# Side-chain requirements of a minibinder against a Mycobacteriaceae terminase

The site on this terminase from Mycobacteriaceae mixes nonpolar side chains with acidic and basic ones across several helices. A binder must bury the nonpolar surface while leaving each nearby charge either a partner or access to water. The variants compared here derive from a 66-residue, three-helix minibinder. All structures and binding effects are model predictions, and experiments might show otherwise.

Target sequence: MSKPSKQAVDPPRSLDPVAREVWDRQAARLWRDGRWHSIDHDLLCLFAETTALYLRLKADVDERGFLVTGRSDTVVRNPALTPLAQARADLLRIAKAIPLALPAVQADGFGAEVDRLLEELR

Starting binder: VDEELIEQIRYGMELLSEFGPEFFSPEELKEAKELFLSRLRSMKGGPATEEHLLELEDIFDAAFEQ

Predicted complex (target, then binder):
Amino acid sequence: MSKPSKQAVDPPRSLDPVAREVWDRQAARLWRDGRWHSIDHDLLCLFAETTALYLRLKADVDERGFLVTGRSDTVVRNPALTPLAQARADLLRIAKAIPLALPAVQADGFGAEVDRLLEELR
Amino acid sequence: VDEELIEQIRYGMELLSEFGPEFFSPEELKEAKELFLSRLRSMKGGPATEEHLLELEDIFDAAFEQ
Repeated sequence: MSKPSKQAVDPPRSLDPVAREVWDRQAARLWRDGRWHSIDHDLLCLFAETTALYLRLKADVDERGFLVTGRSDTVVRNPALTPLAQARADLLRIAKAIPLALPAVQADGFGAEVDRLLEELR
Repeated sequence: VDEELIEQIRYGMELLSEFGPEFFSPEELKEAKELFLSRLRSMKGGPATEEHLLELEDIFDAAFEQ
């Protein structure tokens, strides 16, 4: 007869199209996994909004690059870079608090290899 | 060496490691991690740059758009 209503997955506030896509994708997955009722819905909404912000800032950097022309024809750092880094850190914090991922650690050596390579860049 | 850039690359690694399973199948996650390492290795022999960070972030950005 009826399918599950979209009302069960509607966000608590209006979201722009990009944020709504993030919300819809994560909500559908959380419903399939049986986790929808065990996570923080307000933080999921914040995650979706923060992802949309992150993507806008990333798009600006992709388009204009890391150095842009300032008011007096001087070359300055792209002002999107600082809020981009903050949004990335916020996404990690929000995702952990929801939580989006189950607390399962897989010791595959990825983190250790990244750390090793980063020391070479110093 | 730009320690701020190094830390931003580390944040990207943490995002892929901890939340990759939410966005990728196990096979996709393995491929994404391998690509992440490959791009990080290609930066060897030169200074880390913000352009390198963006290349690493592209791996994760696809998951947000799926």

Each step mutates the working design, meaning the best binder so far, and is judged against it.

## Helix 1, helix 2 and the following loop

The F19E/Q66Y variant is predicted to perform worse than the working design. Binder F19 lies against target L92, A95, K96, L100 and A101, whereas binder Q66 only grazes target R25. The variant cannot be placed reliably on the target. A charge in a largely nonpolar patch is the likelier cause, although the mutations are not tested separately.

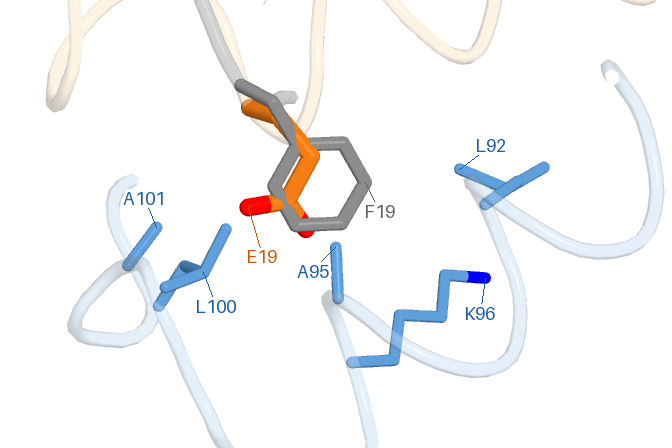
F19E beside target L92, A95, K96, L100 and A101, with the old side chain gray, the new one orange and target residues blue. Only one of the repeated predictions is pictured each time, with dashes for its possible hydrogen bonds; the text goes by what most predictions agree on, which may be fewer bonds.

L15G yields a looser predicted binder. The leucine rests against target R88, and no dependable pose emerges without it. Glycine removes that packing and may also destabilize helix 1.

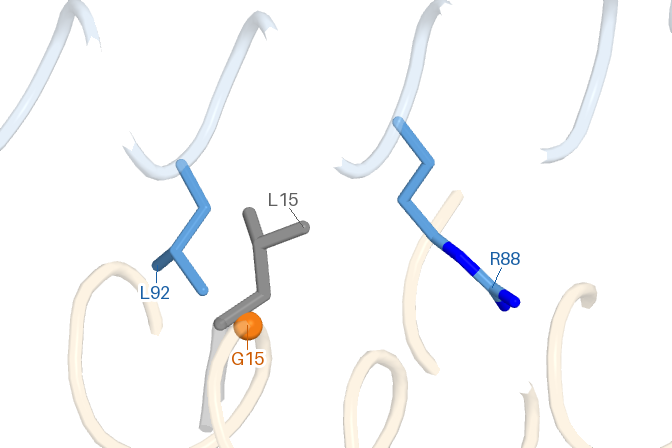
L15G with target R88 and L92.

For K44T, predicted affinity falls. This loop lysine forms a salt bridge with target E120, which neutral threonine cannot replace. The variant's placement is uncertain, so the cost could lie in the bridge or in the loop's own conformation.

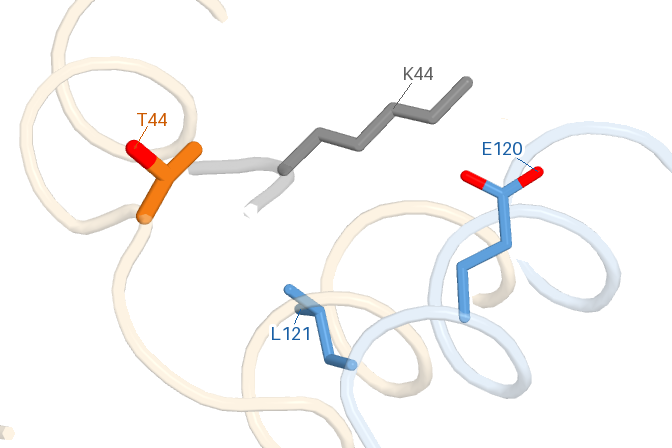
K44T overlaid on the earlier pose, with target E120 and L121.

With E22S, the complex is expected to form more readily. The glutamate pairs with target R29 and R35, hydrogen-bonds to R29 through the backbone, and packs against target R29, L100 and A101. Serine instead makes a backbone hydrogen bond with target Q26. A small neutral residue may seat better here, even at the expense of salt bridges. E22S is carried forward.

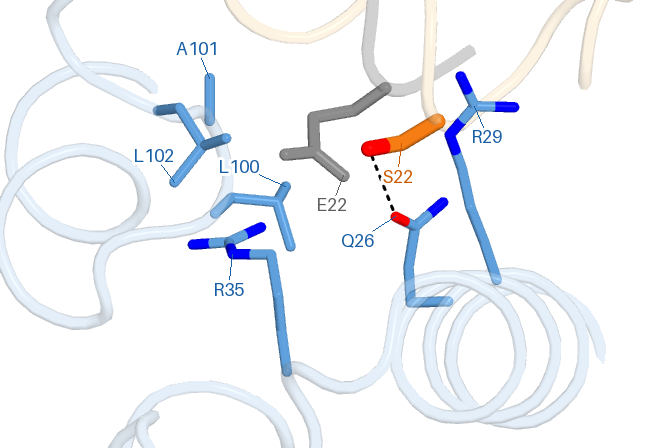
E22S with target Q26, R29, R35, L100, A101 and L102.

L40Y, in helix 2, greatly weakens modelled binding. The leucine sits against target V114 and L117, and the tyrosine variant finds no convincing pose. A rigid ring with a polar tip probably fits this aliphatic surface poorly.

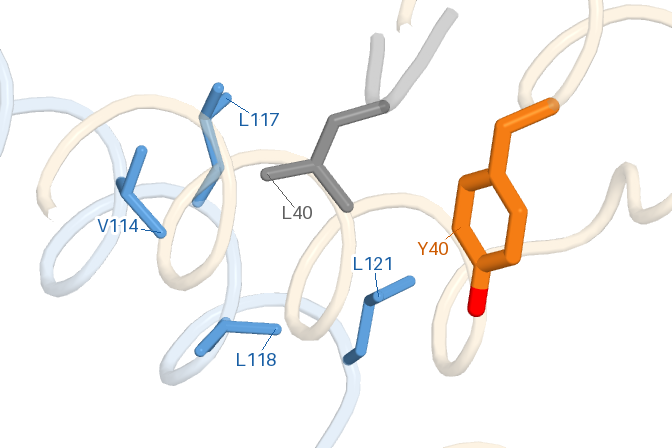
L40Y overlaid on the earlier pose, with target V114, L117, L118 and L121.

## Contacts along helices 1 and 3

The S22E/D61E variant performs worse in the prediction. Binder residue 22 loses its bond to target Q26 and, while touching target A101, brings its charge near target D33. In helix 3, binder residue 61 keeps its salt bridge to target K58, but loses its hydrogen bond to target Y54 and its local packing, and approaches target D62. Either repulsion could contribute, though the earlier E22S result implicates the reversal at 22.

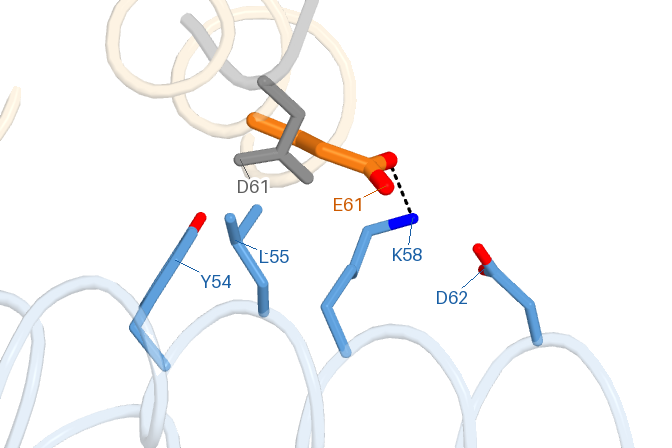
D61E with target Y54, L55, K58 and D62.

G12V/F23I yields a much tighter predicted binder. Binder G12 has no steady target contact, whereas valine packs against target R88 and may also stiffen helix 1. Binder F23 lies against target Q26 and F47, while isoleucine only skims target R25, Q26 and R29. Binder I6 also loses contact with target L121. The contacts point to the valine, but this step alone cannot assign credit. Both mutations enter the working design.

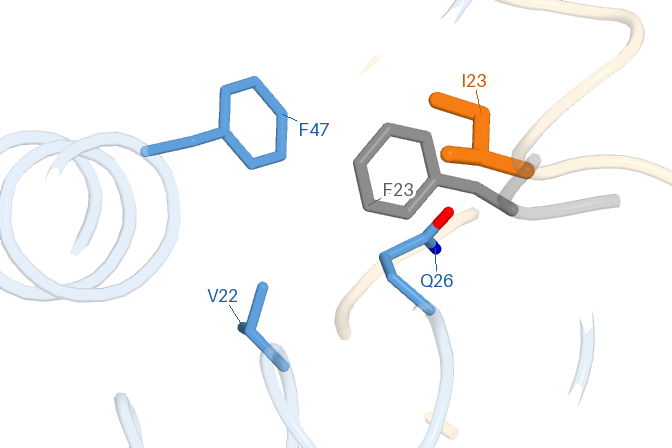
F23I with target V22, Q26 and F47.

For E51L, computed affinity falls sharply. The glutamate, early in helix 3, leans on target F66. Leucine might seem a natural partner for that ring, yet the variant has no reliable pose, and the contacts do not explain the loss.

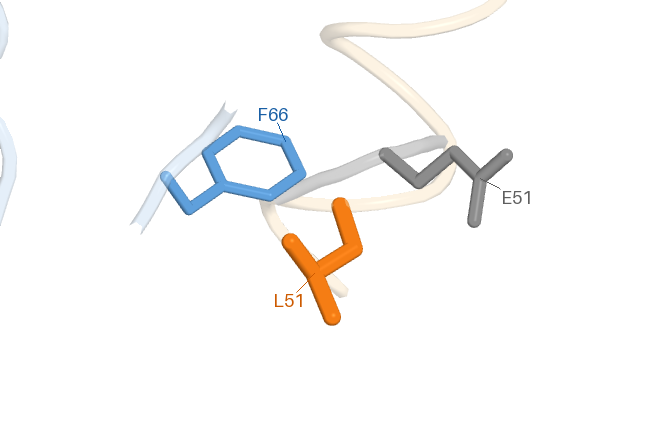
E51L overlaid on the earlier pose, with target F66.

With E14K, the complex is expected to form far less readily. This helix 1 glutamate touches target L92 and forms a salt bridge with target K96. The variant's geometry is unresolved, but reversing the charge plausibly turns attraction into repulsion.

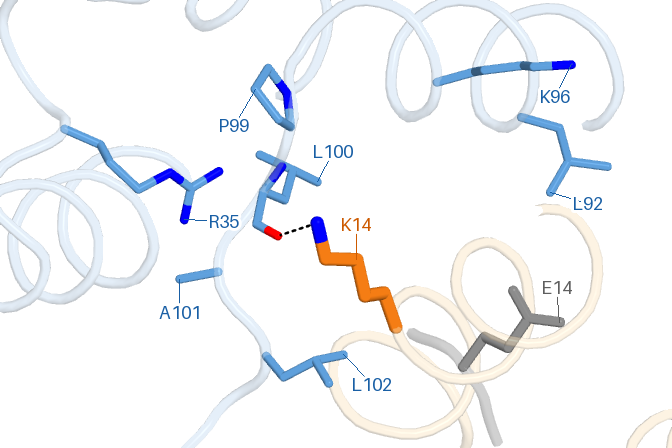
E14K with target R35, L92, K96, P99, L100, A101 and L102.

## Nonpolar patches and their charged borders

L37V, in helix 2, severely weakens predicted binding. The leucine reaches target F110, E113 and V114, and the variant cannot be positioned with confidence. Valine is shorter and less suited to helices, so it may cost both reach and stability.

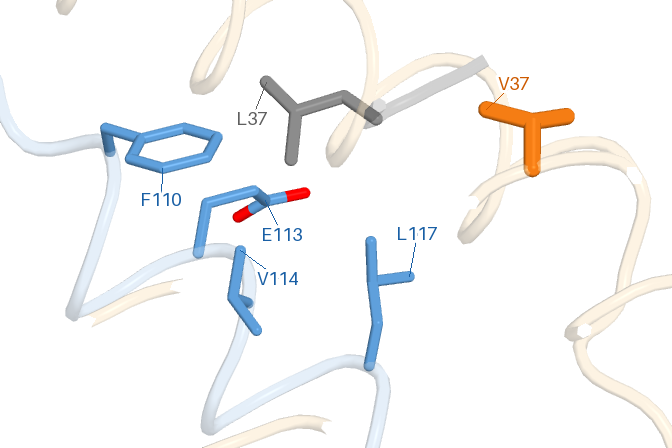
L37V overlaid on the earlier pose, with target F110, E113, V114 and L117.

The L54E variant is predicted to perform far worse. This helix 3 leucine packs against target K58, V61 and F66. No credible pose emerges with glutamate, which would presumably have to shed water to occupy the same nonpolar contact.

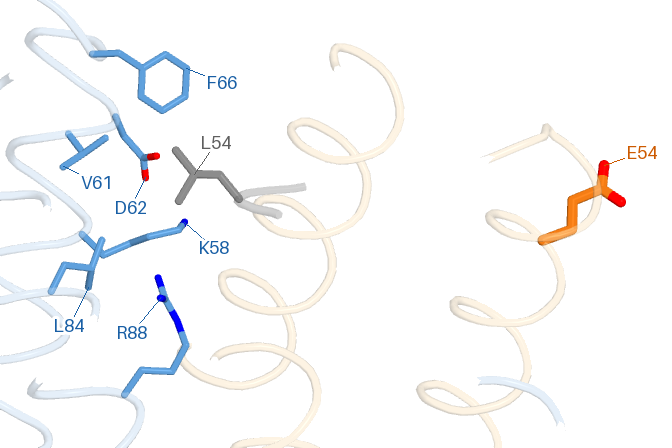
L54E overlaid on the earlier pose, with target K58, V61, D62, F66, L84 and R88.

D58E yields a much looser binder in the model. Binder D58 pairs with target K58 while lying close to the like charge of target D62. An added methylene may upset that balance, though the variant gives no trustworthy structure to confirm it.

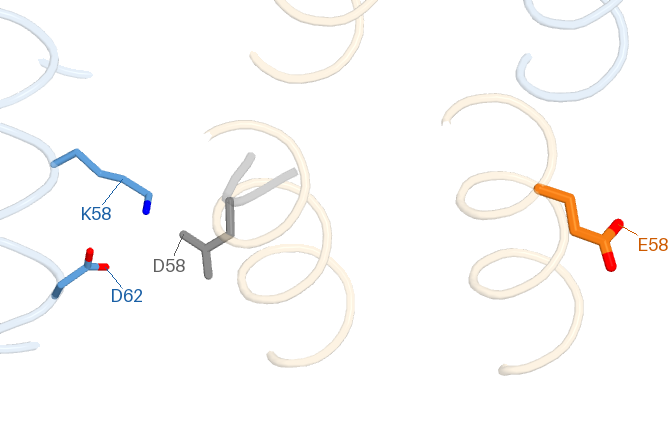
D58E overlaid on the earlier pose, with target K58 and D62.

For E18L, predicted affinity drops steeply. In the working design this helix 1 glutamate only brushes target K96 and A101, and the leucine variant has no settled placement. Longer-range attraction to the lysine may matter, but such light contacts do not explain so large a loss.

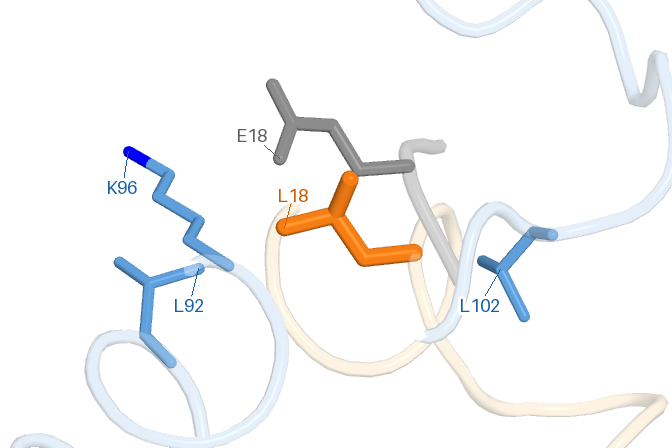
E18L with target L92, K96 and L102.

With D61E alone, the complex is expected to form about as readily as before. Glutamate keeps the salt bridge to target K58, trades the hydrogen bond and packing with target Y54 for contact with target L55, and nears target D62. These changes seem to cancel, which supports S22E as the liability in the earlier pair. The working design keeps D61.

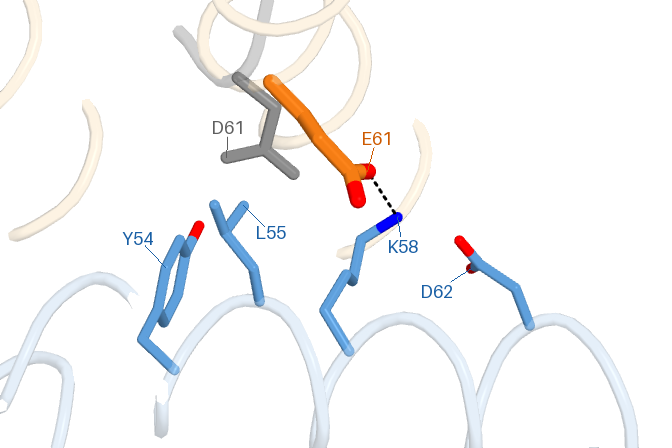
D61E with target Y54, L55, K58 and D62.

## The target's C-terminal segment and the patch around its F47

L40F/M43I, in helix 2, greatly weakens computed binding. Binder L40 now nestles against target V114, L117 and L118, while binder M43 scarcely reaches target L121. The variant lacks a reliable pose. As with L40Y, an aromatic ring may be too bulky, although a cost from M43I cannot be excluded.

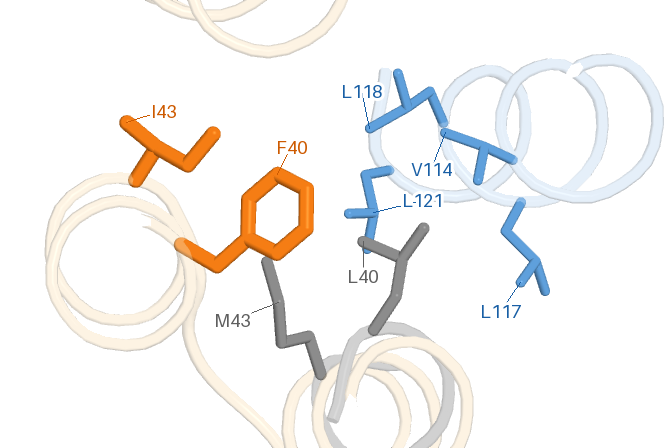
L40F/M43I overlaid on the earlier pose, with target V114, L117, L118 and L121.

The K44H variant performs far worse in the prediction, and its placement is uncertain. In the working design the lysine makes only glancing contact with target L121 and no longer pairs with target E120. Loss of that salt bridge therefore cannot account for this result.

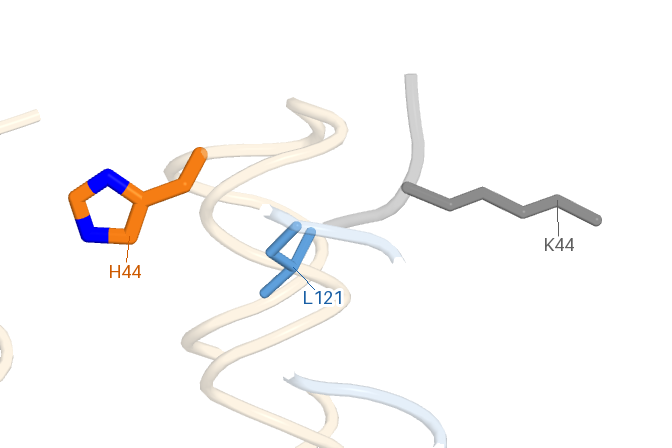
K44H overlaid on the earlier pose, with target L121.

K44Y yields a much looser predicted binder. The same marginal contact with target L121 gives way to an unresolved complex. Threonine, histidine and tyrosine all fare poorly, suggesting that the loop benefits from lysine's charge or flexibility in a way the contacts do not reveal.

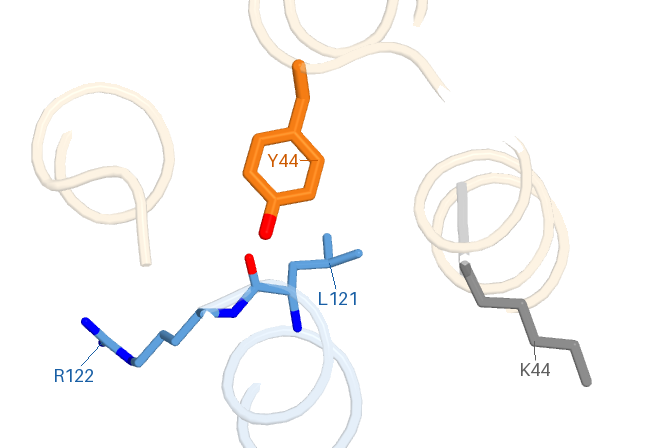
K44Y overlaid on the earlier pose, with target L121 and R122.

For M13W/K33F, modelled affinity falls. In helix 1, tryptophan keeps methionine's contacts with target F110, G111 and V114. In helix 2, phenylalanine still touches target F110 but forfeits lysine's salt bridge to target D108. Binder L16 and F36 lose contact with target F110 as binder E34 gains it, and binder I6 regains target L121. The lost bridge or crowding by the new rings could be responsible.

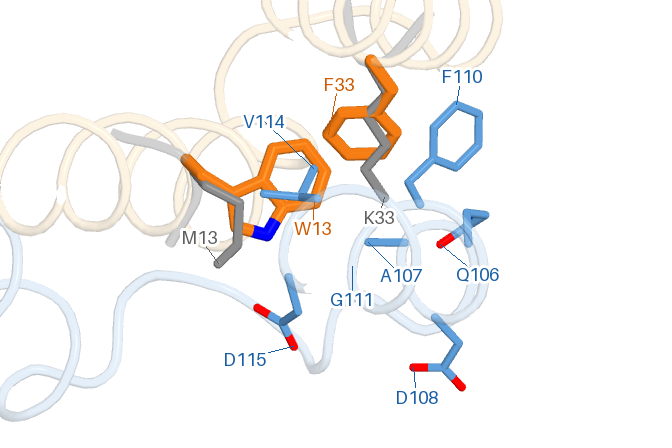
M13W/K33F with target Q106, A107, D108, F110, G111, V114 and D115.

With I23F, the complex is expected to form more readily. Where isoleucine merely skims target R25, Q26 and R29, the restored ring packs against target F47 and L100, probably because it reaches farther. Binder I6 gains contact with target L121 and R122, and binder S22 makes its backbone hydrogen bond with target Q26. The mutation is retained.

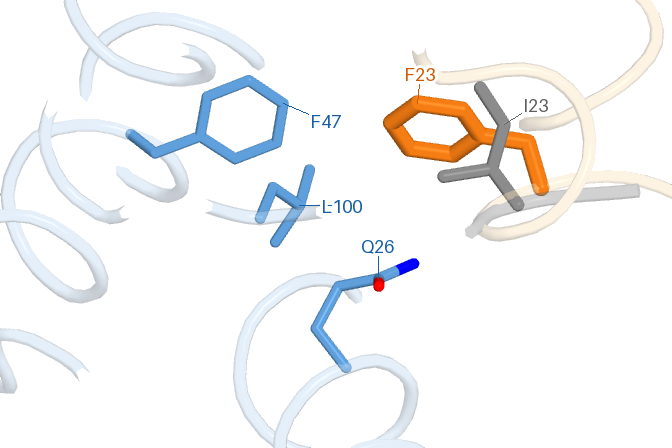
I23F with target Q26, F47 and L100.

## What the target asks of a binder

The best design is the starting binder with G12V/E22S, and its predicted binding is far better than the start's. It differs from the E22S variant only by G12V, which isolates the valine as the source of a large predicted gain.

Best design: VDEELIEQIRYVMELLSEFGPSFFSPEELKEAKELFLSRLRSMKGGPATEEHLLELEDIFDAAFEQ

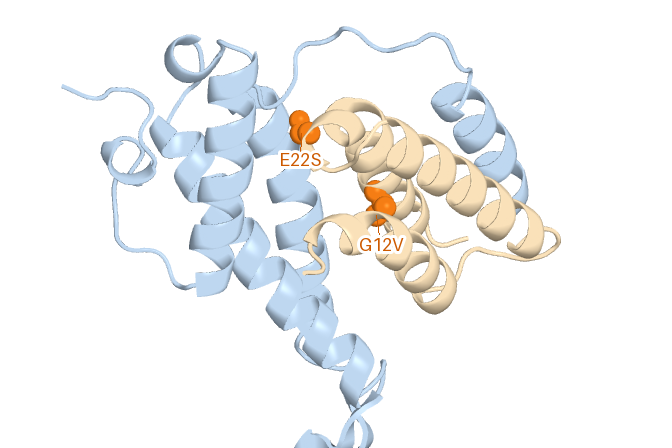
The whole complex, with the target pale blue, the binder pale orange and the G12V/E22S side chains as orange spheres.

On binder helix 1, the predictions favor valine over glycine at 12, against target R88, and leucine at 15, now against target L91 and L92. They favor phenylalanine at 23 and probably at 19, both touching target L100, with serine over glutamate at 22. Glutamates at binder positions 14 and 18 suit the surroundings of target K96.

On binder helix 2, they favor leucines at 37 and 40 against the target's C-terminal segment, with lysine at loop position 44 and possibly at 33. On helix 3, they favor binder E51 and L54 against target F66, and acids facing target K58: aspartate at 58, and either aspartate or glutamate at 61.

The predictions disfavor an aromatic ring at binder position 40, a shorter side chain at 15 or 37, an acid at 54, a positive charge at 14, and leucine in place of glutamate at 18 or 51. Overall, they favor nonpolar side chains of closely matched size, bordered by well-placed charges.